Substitutions in an antibody Fv against ribosomal protein eS6

The target is small ribosomal subunit protein eS6 from unclassified Halobacteriales.

Target sequence: MAEFQIVVGDPSDGTTYQLEIDGQDANRFIGRSLGEEVDGDAIGLSGATLELTGGSDTAGRPMRADVHSPDTESILVTGGTGYQPARDGERSRVTVRGAEISDETRQINVKVASDDVDVAAVLGDGDDGSDDE

Starting Fv, numbered sequentially along each chain: VH: EVQLQESGPSLVKPSQTLSLTCSVTGDSAIRKQWSWIRKFPGNKLEYMGYILFTGRSTYHPSLKSRISITRDTSKNQYYLQLNSVTTEDTATYYCARISSNYWGQGTSVTVSS VL: DIVLTQSPATLSVTPGDSVSLSCRASQSVNGFLHWYQQKSHESPRLLIKYHYKLASGIPSRFSGSGSGTDFTLSINSVETEDFGMYFCQQSDSSSLTFGGGTKLEIK

Folding the sequences together gives this model.
């Protein structure tokens, strides 16, 4: 089954949070593409809307918003910081993941696009031990 | 490596509340969701429900009126309560993270007077 | 609730046979259908995810197919280690459900 690490950015204060989802909550993301929105209830943030901003697949390949596919593609790029292509020159071929979420996705980066909920209270590091909603 | 251990009573009387604990060790930096599954005599499986790190629980509709799944993240423990049990609740109970194929050994619970 | 009906309940075969196990859903599960194996005294093991994709580390003699409400797990040339229980499971609704299981046993 799909298992996603969700990285949540709160633009209001620059804080990030992480959690993992699977099952039917993970399936709410499948078929969505970078730039689209998902209801925050999928990660326990009822009352928030999340925008998909990036991600990577299980092999660590980055998702590219301009590749309209759930699959990988080999594309030509100029070199980049943090990457050593096998054939360095003016351009290199790299394999990237398309913009559509699939079960081969591992990490999904989202930002809180709109909300009426205290994100820090729900996703914060502090464990209250008695949070039984 | 992640390890799961169920604990609780092995015998419960009808109409009582079954309470089980799942203890998770082998720490992860990533907050996760955890599930409860049970296996009846005759090898039938039932997915009972799960809980997110946020405390939101989701339950199988047939159990919704009498099940509660809670957690204490400071202890990395996850709890199952099943109210008003009958002999039909006799089963082996597992805590699990199914997507990662992490399962506890299971704990056998018999409901009998 | 989505009911998953597995057939046959028991399938007796000789090692080397090829077999197909059926799972029928009471309504469409949109391809969110998975297959598990459970051997005696073991926890369930994921075989096929999303009706057709092999899970990591699963031998290629296992394959899955189907769509909508009708799904099949195929084992090409059964090995002695393959005997045990097989369950389908759906993740499309708010309640995850398992099928009743098929026992694969040696003839």
């Amino acid at each position: 089954m799909a298992e996603f690490q969700i990285v949540v950015g709160d633009p209001s204060d620059g804080t990030t949070y992480q959690l993992e989802i699977d099952g039917q909550d993970a399936n709410r993301f499948i078929g969505r593409s970078l730039g689209e929105e998902v209801d925050g209830d999928a990660i326990g943030l009822s009352g928030a809307t999340l925008e998909l901003t990036g991600g990577s697949d299980t092999a660590g390949r980055p998702m590219r918003a301009d590749v309209h596919s759930p699959d990988t593609e080999s594309i030509l790029v100029t070199g980049g910081t943090g990457y050593q292509p096998a054939r360095d020159g003016e351009r290199s071929r790299v394999t990237v993941r398309g913009a559509e979420i699939s079960d081969e996705t591992r990490q999904i980066n989202v930002k809180v696009a709109s909300d009426d909920v205290d994100v820090a209270a729900v996703l914060g590091d502090g464990d209250d031990g008695s949070d039984d909603e | 490596e992640v390890q799961l251990q169920e604990s609780g009573p092995s015998l419960v009387k009808p109409s009582q509340t079954l309470s089980l604990t799942c203890s998770v060790t082998g720490d992860s930096a990533i907050r996760k969701q955890w599930s409860w599954i049970r296996k009846f005599p005759g090898n039938k499986l039932e997915y009972m429900g799960y809980i997110l790190f946020t405390g939101r629980s989701t339950y199988h509709p047939s159990l919704k009126s009498r099940i509660s799944i809670t957690r204490d993240t400071s202890k990395n423990q996850y709890y199952l309560q099943l109210n008003s049990v009958t002999t039909e609740d006799t089963a082996t109970y597992y805590c699990a993270r199914i997507s990662s194929n992490y399962w506890g050994q299971g704990t056998s619970v018999t409901v009998s007077s | 609730d989505i009911v998953l009906t597995q057939s046959p309940a028991t399938l007796s075969v000789t090692p080397g046979d090829s077999v197909s196990l059926s799972c029928r859903a009471s309504q469409s599960v949109n391809g969110f259908l998975h297959w598990y194996q459970q051997k005696s005294h073991e926890s369930p093991r994921l075989l096929i995810k999303y009706h057709y994709k092999l899970a990591s580390g699963i031998p290629s003699r296992f394959s899955g197919s189907g769509s909508g409400t009708d799904f099949t797990l195929s084992i090409n040339s059964v090995e002695t280690e393959d005997f045990g229980m097989y369950f389908c499971q759906q993740s499309d609704s708010s309640s995850l459900t398992f099928g009743g299981g098929t026992k694969l046993e040696i003839k």

All structures and binding outcomes here are computational predictions, and none has been measured.

The first mutant carries VL S93T and VL S94T, and the predicted verdict is an equivalent binder. Both CDR-L3 serines hydrogen-bond through their backbones to target Gln24. With a methyl added to each, VL Thr94 keeps its bond while VL Thr93 only grazes the glutamine. The pose shifts, giving VH new contacts with target Gln24 at the expense of others with target Leu19, Glu20 and Ile43. These changes seem to cancel, and the starting design remains the reference, the best design so far and the parent of the next mutant.

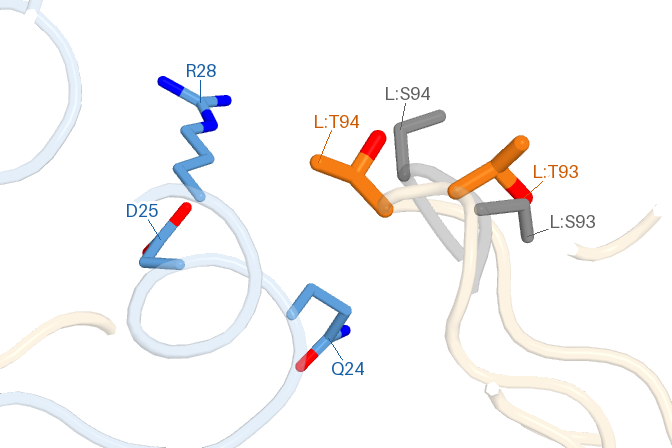
VL S93T and S94T beside target Gln24, Asp25 and Arg28, with old side chains gray, new ones orange and target residues blue. The close-ups each come from a single predicted structure, whose polar contacts are dashed; the description keeps to bonds found in a majority of the models.

With the substitution VL S91T, the complex is predicted to hold together as before. Threonine retains the hydroxyl at this CDR-L3 position and both hydrogen bonds to target Asn27. VL Lys49 gains contact with target Met1, while VL Ser93 and Ser94 lose their bonds to target Gln24. The reference is unchanged.

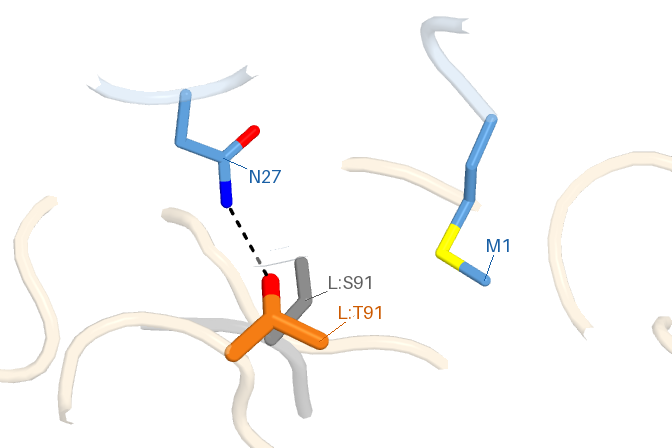
VL S91T with target Met1 and Asn27.

VH T54F greatly weakens predicted binding. In CDR-H2, the threonine rests against target Gly44 and Val122. A much larger ring may be hard to fit there, but the mutant has no reliable pose in which to check that idea. The reference keeps threonine.

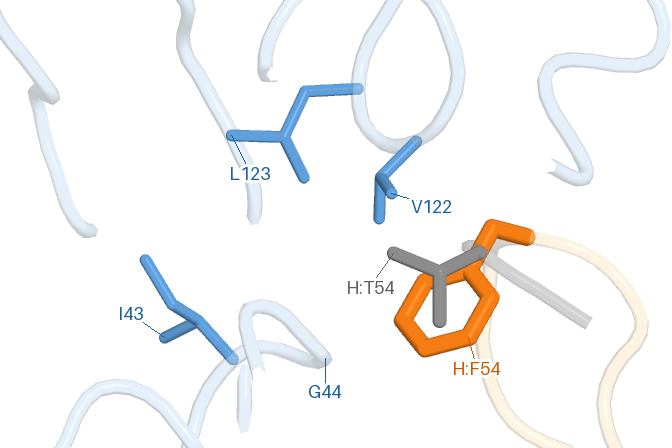
VH T54F with target Ile43, Gly44, Val122 and Leu123.

With VH S100Y and VL S91M applied, binding is expected to fall sharply. VH Ser100 in CDR-H3 hydrogen-bonds to target Glu3, and VL Ser91 to target Asn27. Both replacements are bulkier, and methionine has no hydroxyl, so either could disrupt a close polar contact. No dependable complex emerges, and the pair is dropped.

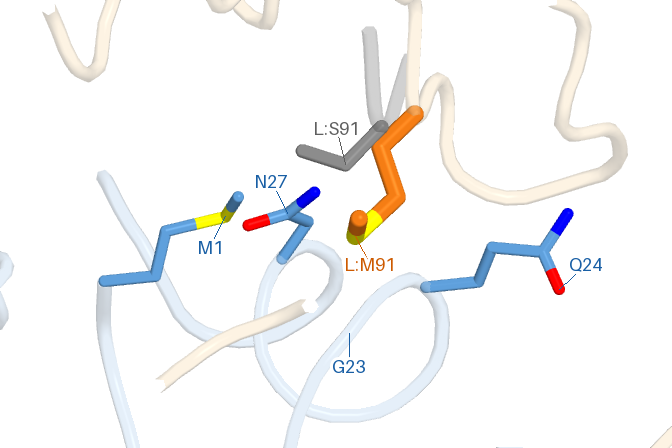
VL S91M with target Met1, Gly23, Gln24 and Asn27.

The next mutant combines VH T54F with VL S94D, and the predicted verdict is an improved binder. VH Phe54 keeps the threonine's contacts with target Gly44 and Val122 and adds the hydrophobic target Ile43. VL Asp94 bonds to target Gln24 through its side chain, where serine used its backbone. The pose shifts: VH Lys32 gains salt bridges to target Glu3 and Glu20, while VH Arg31 and Gln33 give up some hydrogen bonds.

Since VH T54F alone fares badly, the aspartate may favor a placement that accommodates the ring, although its effect without the ring is untested. A substitution's value can thus depend on a residue in the other chain. Both enter the reference.

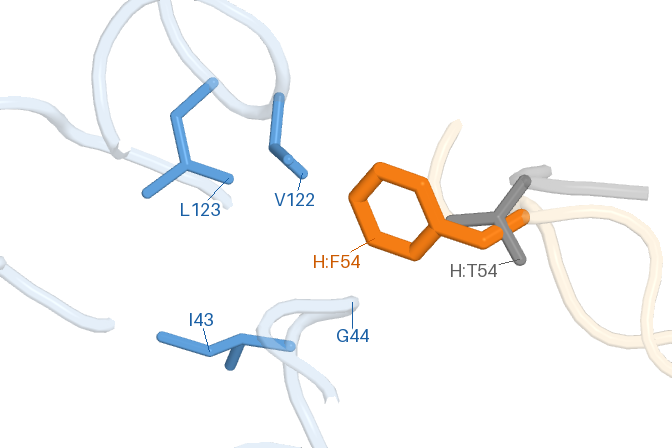
VH T54F with target Ile43, Gly44, Val122 and Leu123, the old binder laid onto the new pose.

Owing to VH S100L, the modelled complex weakens greatly and has no reliable pose. Leucine's side chain cannot reproduce the serine's hydrogen bond to target Glu3, and it would put nonpolar bulk beside a carboxylate. This single substitution shows that the position is sensitive, though it cannot separate lost bonding from crowding. Serine stays.

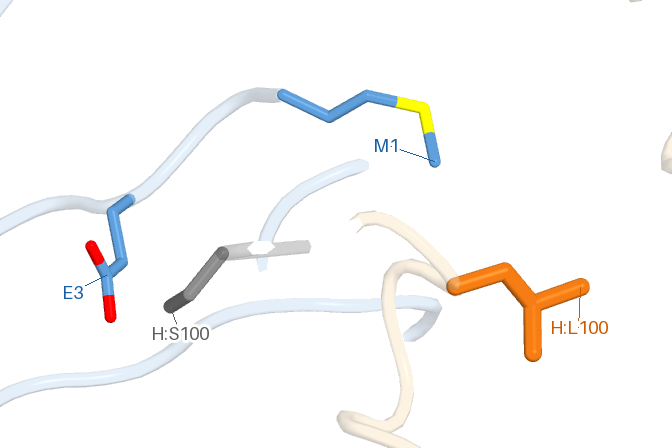
VH S100L with target Met1 and Glu3, the mutant laid onto the earlier design's pose.

Together, VH Y50K and VH L52E greatly weaken predicted binding. In the reference, these CDR-H2 residues lie against target Gln24 and Asp25, respectively. Glutamate could repel that aspartate, and lysine removes an aromatic packing surface. With two changes and no trustworthy pose, the cause remains open, and neither is kept.

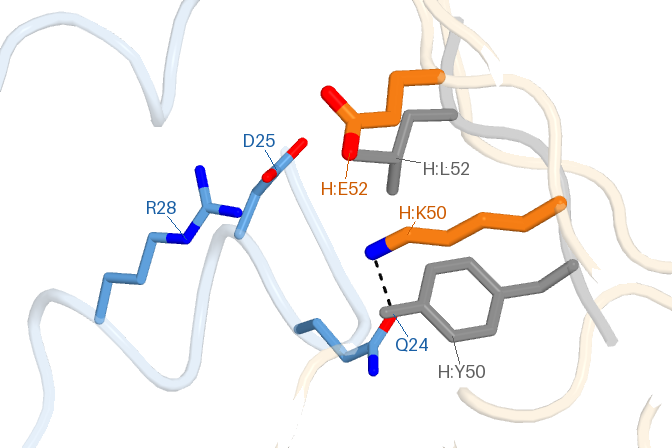
VH Y50K and L52E with target Gln24, Asp25 and Arg28.

With VH L52N and VL L96I applied, binding is predicted to be enhanced. VH Asn52 hydrogen-bonds to target Asp25, which leucine merely touched, and an amide is a natural partner for a carboxylate. In CDR-L3, VL Ile96 sits against target Gln24 as leucine did, while elsewhere VH Phe54 loses contact with target Val122. The new bond is a plausible explanation, but neither substitution is tested alone. Both join the reference.

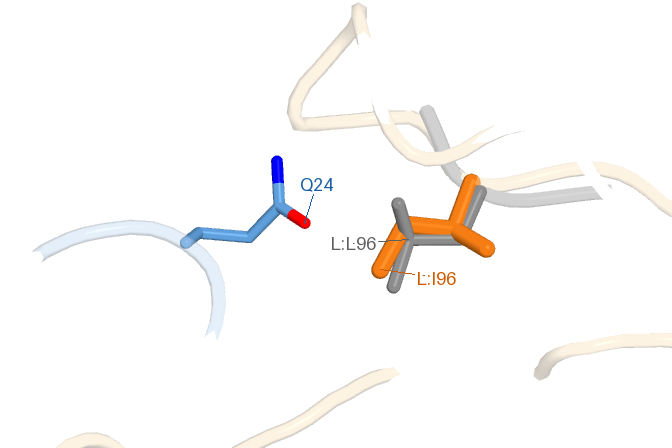
VL L96I with target Gln24.

For the mutant with VH I98K and VH S100T, the predicted verdict is a severely impaired binder. In CDR-H3, VH Ile98 only brushes target Met1, whereas lysine forms a salt bridge with target Asp25. However, VH Thr100 lacks the serine's bond to target Glu3 and just skims target Met1. VH Lys32 also loses its hold on target Glu3 and Asp22. The added salt bridge and new packing by VH Ile30 apparently cannot offset these losses, so the reference stands.

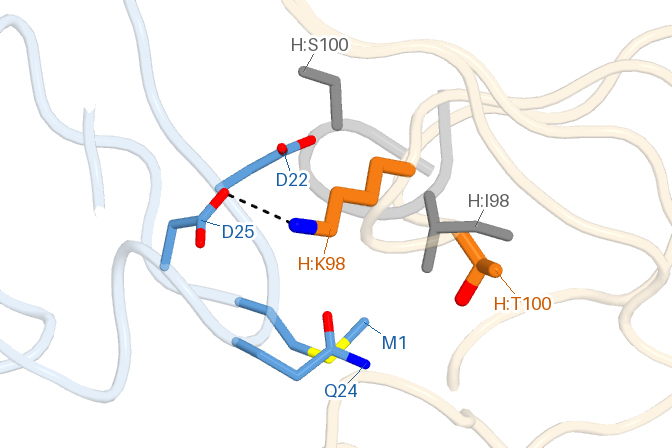
VH I98K and S100T with target Met1, Asp22, Gln24 and Asp25, the old binder laid onto the new pose.

Owing to VH Q33I and VH S100H, the complex is predicted to weaken greatly. VH Gln33 in CDR-H1 lies against target Gly23 and hydrogen-bonds to target Asp22 and the backbone of target Gln24. Isoleucine cannot supply the side-chain bond to that backbone, and histidine may be too large to replace serine beside target Glu3. No credible pose is available to check either inference, and both substitutions are discarded.

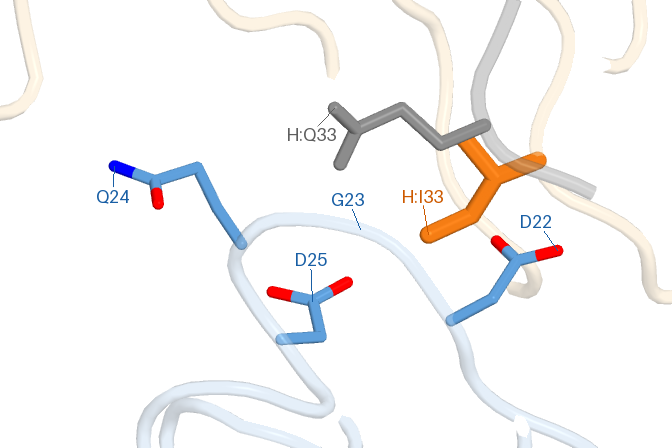
VH Q33I with target Asp22, Gly23, Gln24 and Asp25.

The pair VH F53D and VH I98F sharply weakens predicted binding, leaving the pose uncertain. VH Phe53 in CDR-H2 covers target Leu19, Ile21, Asp25 and Ile43. Aspartate would give up much of that packing and bring negative charge to an acidic surface. A ring at VH position 98 might also crowd the area near target Met1. Neither is carried forward.

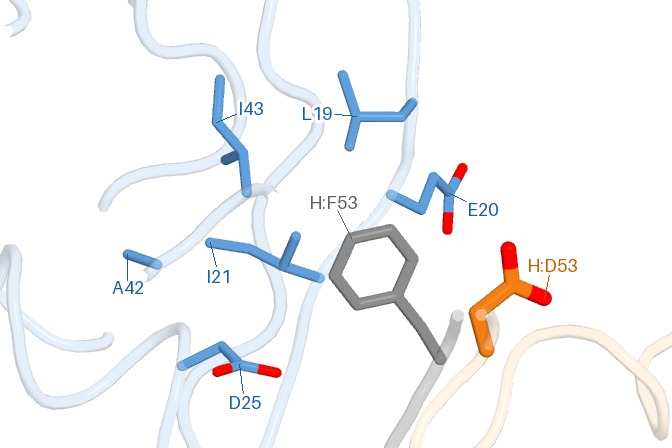
VH F53D with target Leu19, Glu20, Ile21, Asp25 and Ile43, the mutant laid onto the earlier design's pose.

With VH R97E and VL Y50A applied, binding is expected to be greatly reduced. VH Arg97 in CDR-H3 makes only glancing contact with target Glu3 and Asp22, but reversing its charge could repel both. VL Tyr50 in CDR-L2 lies against target Met1, Ile30 and Asp103 and bonds to the backbone of target Ala2, a spread that alanine cannot reach. The mutant has no settled pose, and either change could be responsible. The reference stays.

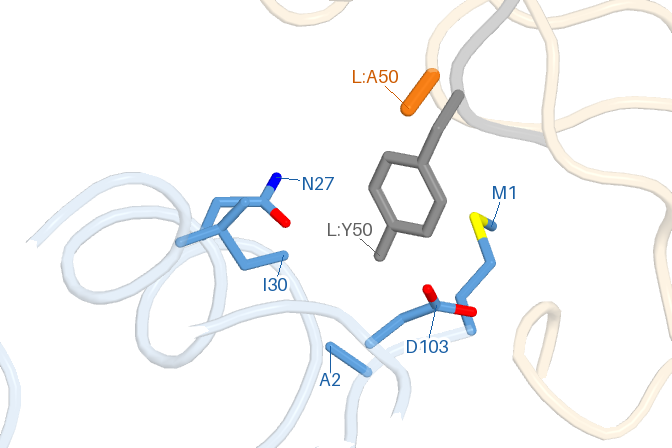
VL Y50A with target Met1, Ala2, Asn27, Ile30 and Asp103, the mutant laid onto the earlier design's pose.

For VH F53K, the predicted verdict is an improved binder. Lysine preserves the ring's contacts with target Leu19 and Ile21, though not those with target Asp25 and Ile43. It adds a hydrogen bond to the backbone of target Glu20 and a salt bridge to target Asp128. A long hydrocarbon stem with a positive tip seems well suited to a hydrophobic patch bordered by acids. This mutant becomes the reference.

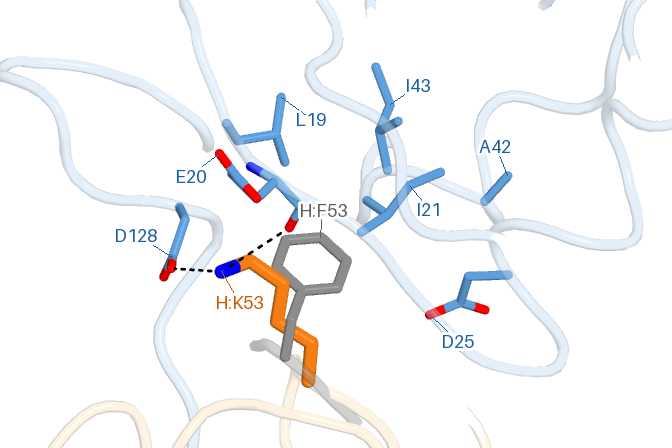
VH F53K with target Leu19, Glu20, Ile21, Asp25, Ile43 and Asp128.

After VH S28L and VH Q33E, the modelled complex is about as stable as before. VH position 28 in CDR-H1 makes no lasting target contact with either side chain. VH Glu33, similar in shape to glutamine, preserves the contacts along target Asp22, Gly23 and Gln24. VH Lys53 loses its salt bridge to target Asp128, which suggests that this bridge is not the whole of lysine's advantage. Neither substitution is adopted.

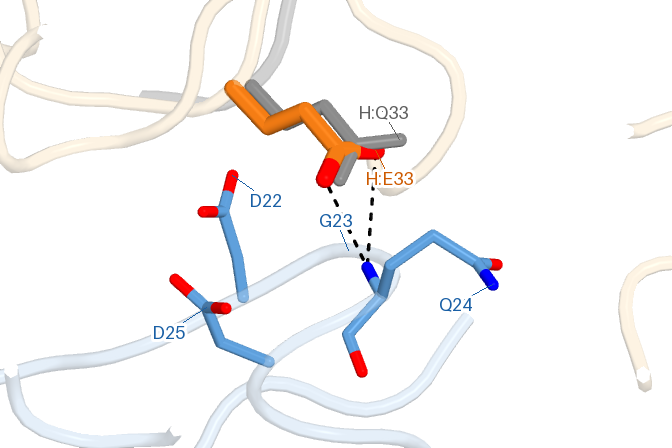
VH Q33E with target Asp22, Gly23, Gln24 and Asp25.

VH K32H leaves predicted binding essentially unchanged. This CDR-H1 residue stays against target Asp22 and gains a hydrogen bond to it, but loses the salt bridge to target Glu3. VH Arg97 now pairs with that glutamate, which may compensate. The reference keeps lysine.

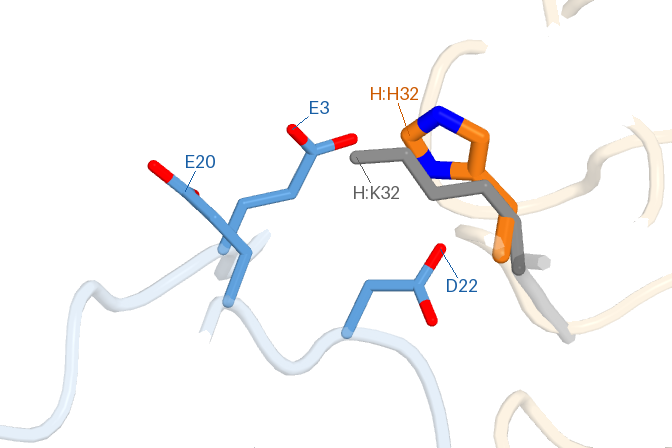
VH K32H with target Glu3, Glu20 and Asp22.

The best design overall carries VH L52N, F53K and T54F with VL S94D and L96I. It has a confidently modelled interface and is predicted to bind far better than the starting Fv.

Final sequence: VH: EVQLQESGPSLVKPSQTLSLTCSVTGDSAIRKQWSWIRKFPGNKLEYMGYINKFGRSTYHPSLKSRISITRDTSKNQYYLQLNSVTTEDTATYYCARISSNYWGQGTSVTVSS VL: DIVLTQSPATLSVTPGDSVSLSCRASQSVNGFLHWYQQKSHESPRLLIKYHYKLASGIPSRFSGSGSGTDFTLSINSVETEDFGMYFCQQSDSDSITFGGGTKLEIK

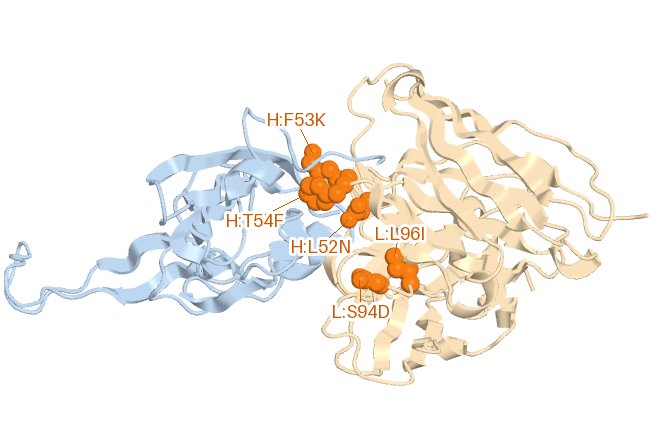
The whole final complex, with the target pale blue, the binder pale orange and side chains that differ from the start as orange spheres.

Against this acidic target, the predictions favor hydrogen-bond donors and well-placed positive charges. In CDR-H2, that means an amide at VH 52 for target Asp25 and a long basic side chain at VH 53 across target Leu19 to Ile21. Phenylalanine at VH 54 covers target Leu19, Ile43 and Gly44, but is favored here only alongside VL Asp94, which in the final model engages target Gln24 and Arg28. Around target Glu3 and Asp22, the favored design keeps the small hydroxyl side chains of VH Ser99 and Ser100, with lysine or histidine acceptable at VH 32. Glutamine or glutamate serves at VH 33, and serine or threonine at VL 91 for target Asn27. VL Tyr50 provides broad aromatic packing, while VL Lys49 and Lys53 pair with target Asp103.

The predictions argue against replacing VH Ser100, since every mutant that does so fares far worse, although only leucine is tested alone. More tentatively, because the evidence comes from pairs, they disfavor acids at VH 52, 53 and 97, larger residues at VH 98, nonpolar residues at VH 33 and VL 91, and the loss of Tyr50 from either chain. Even a new salt bridge appears to be a poor trade when it comes at the cost of the existing polar network.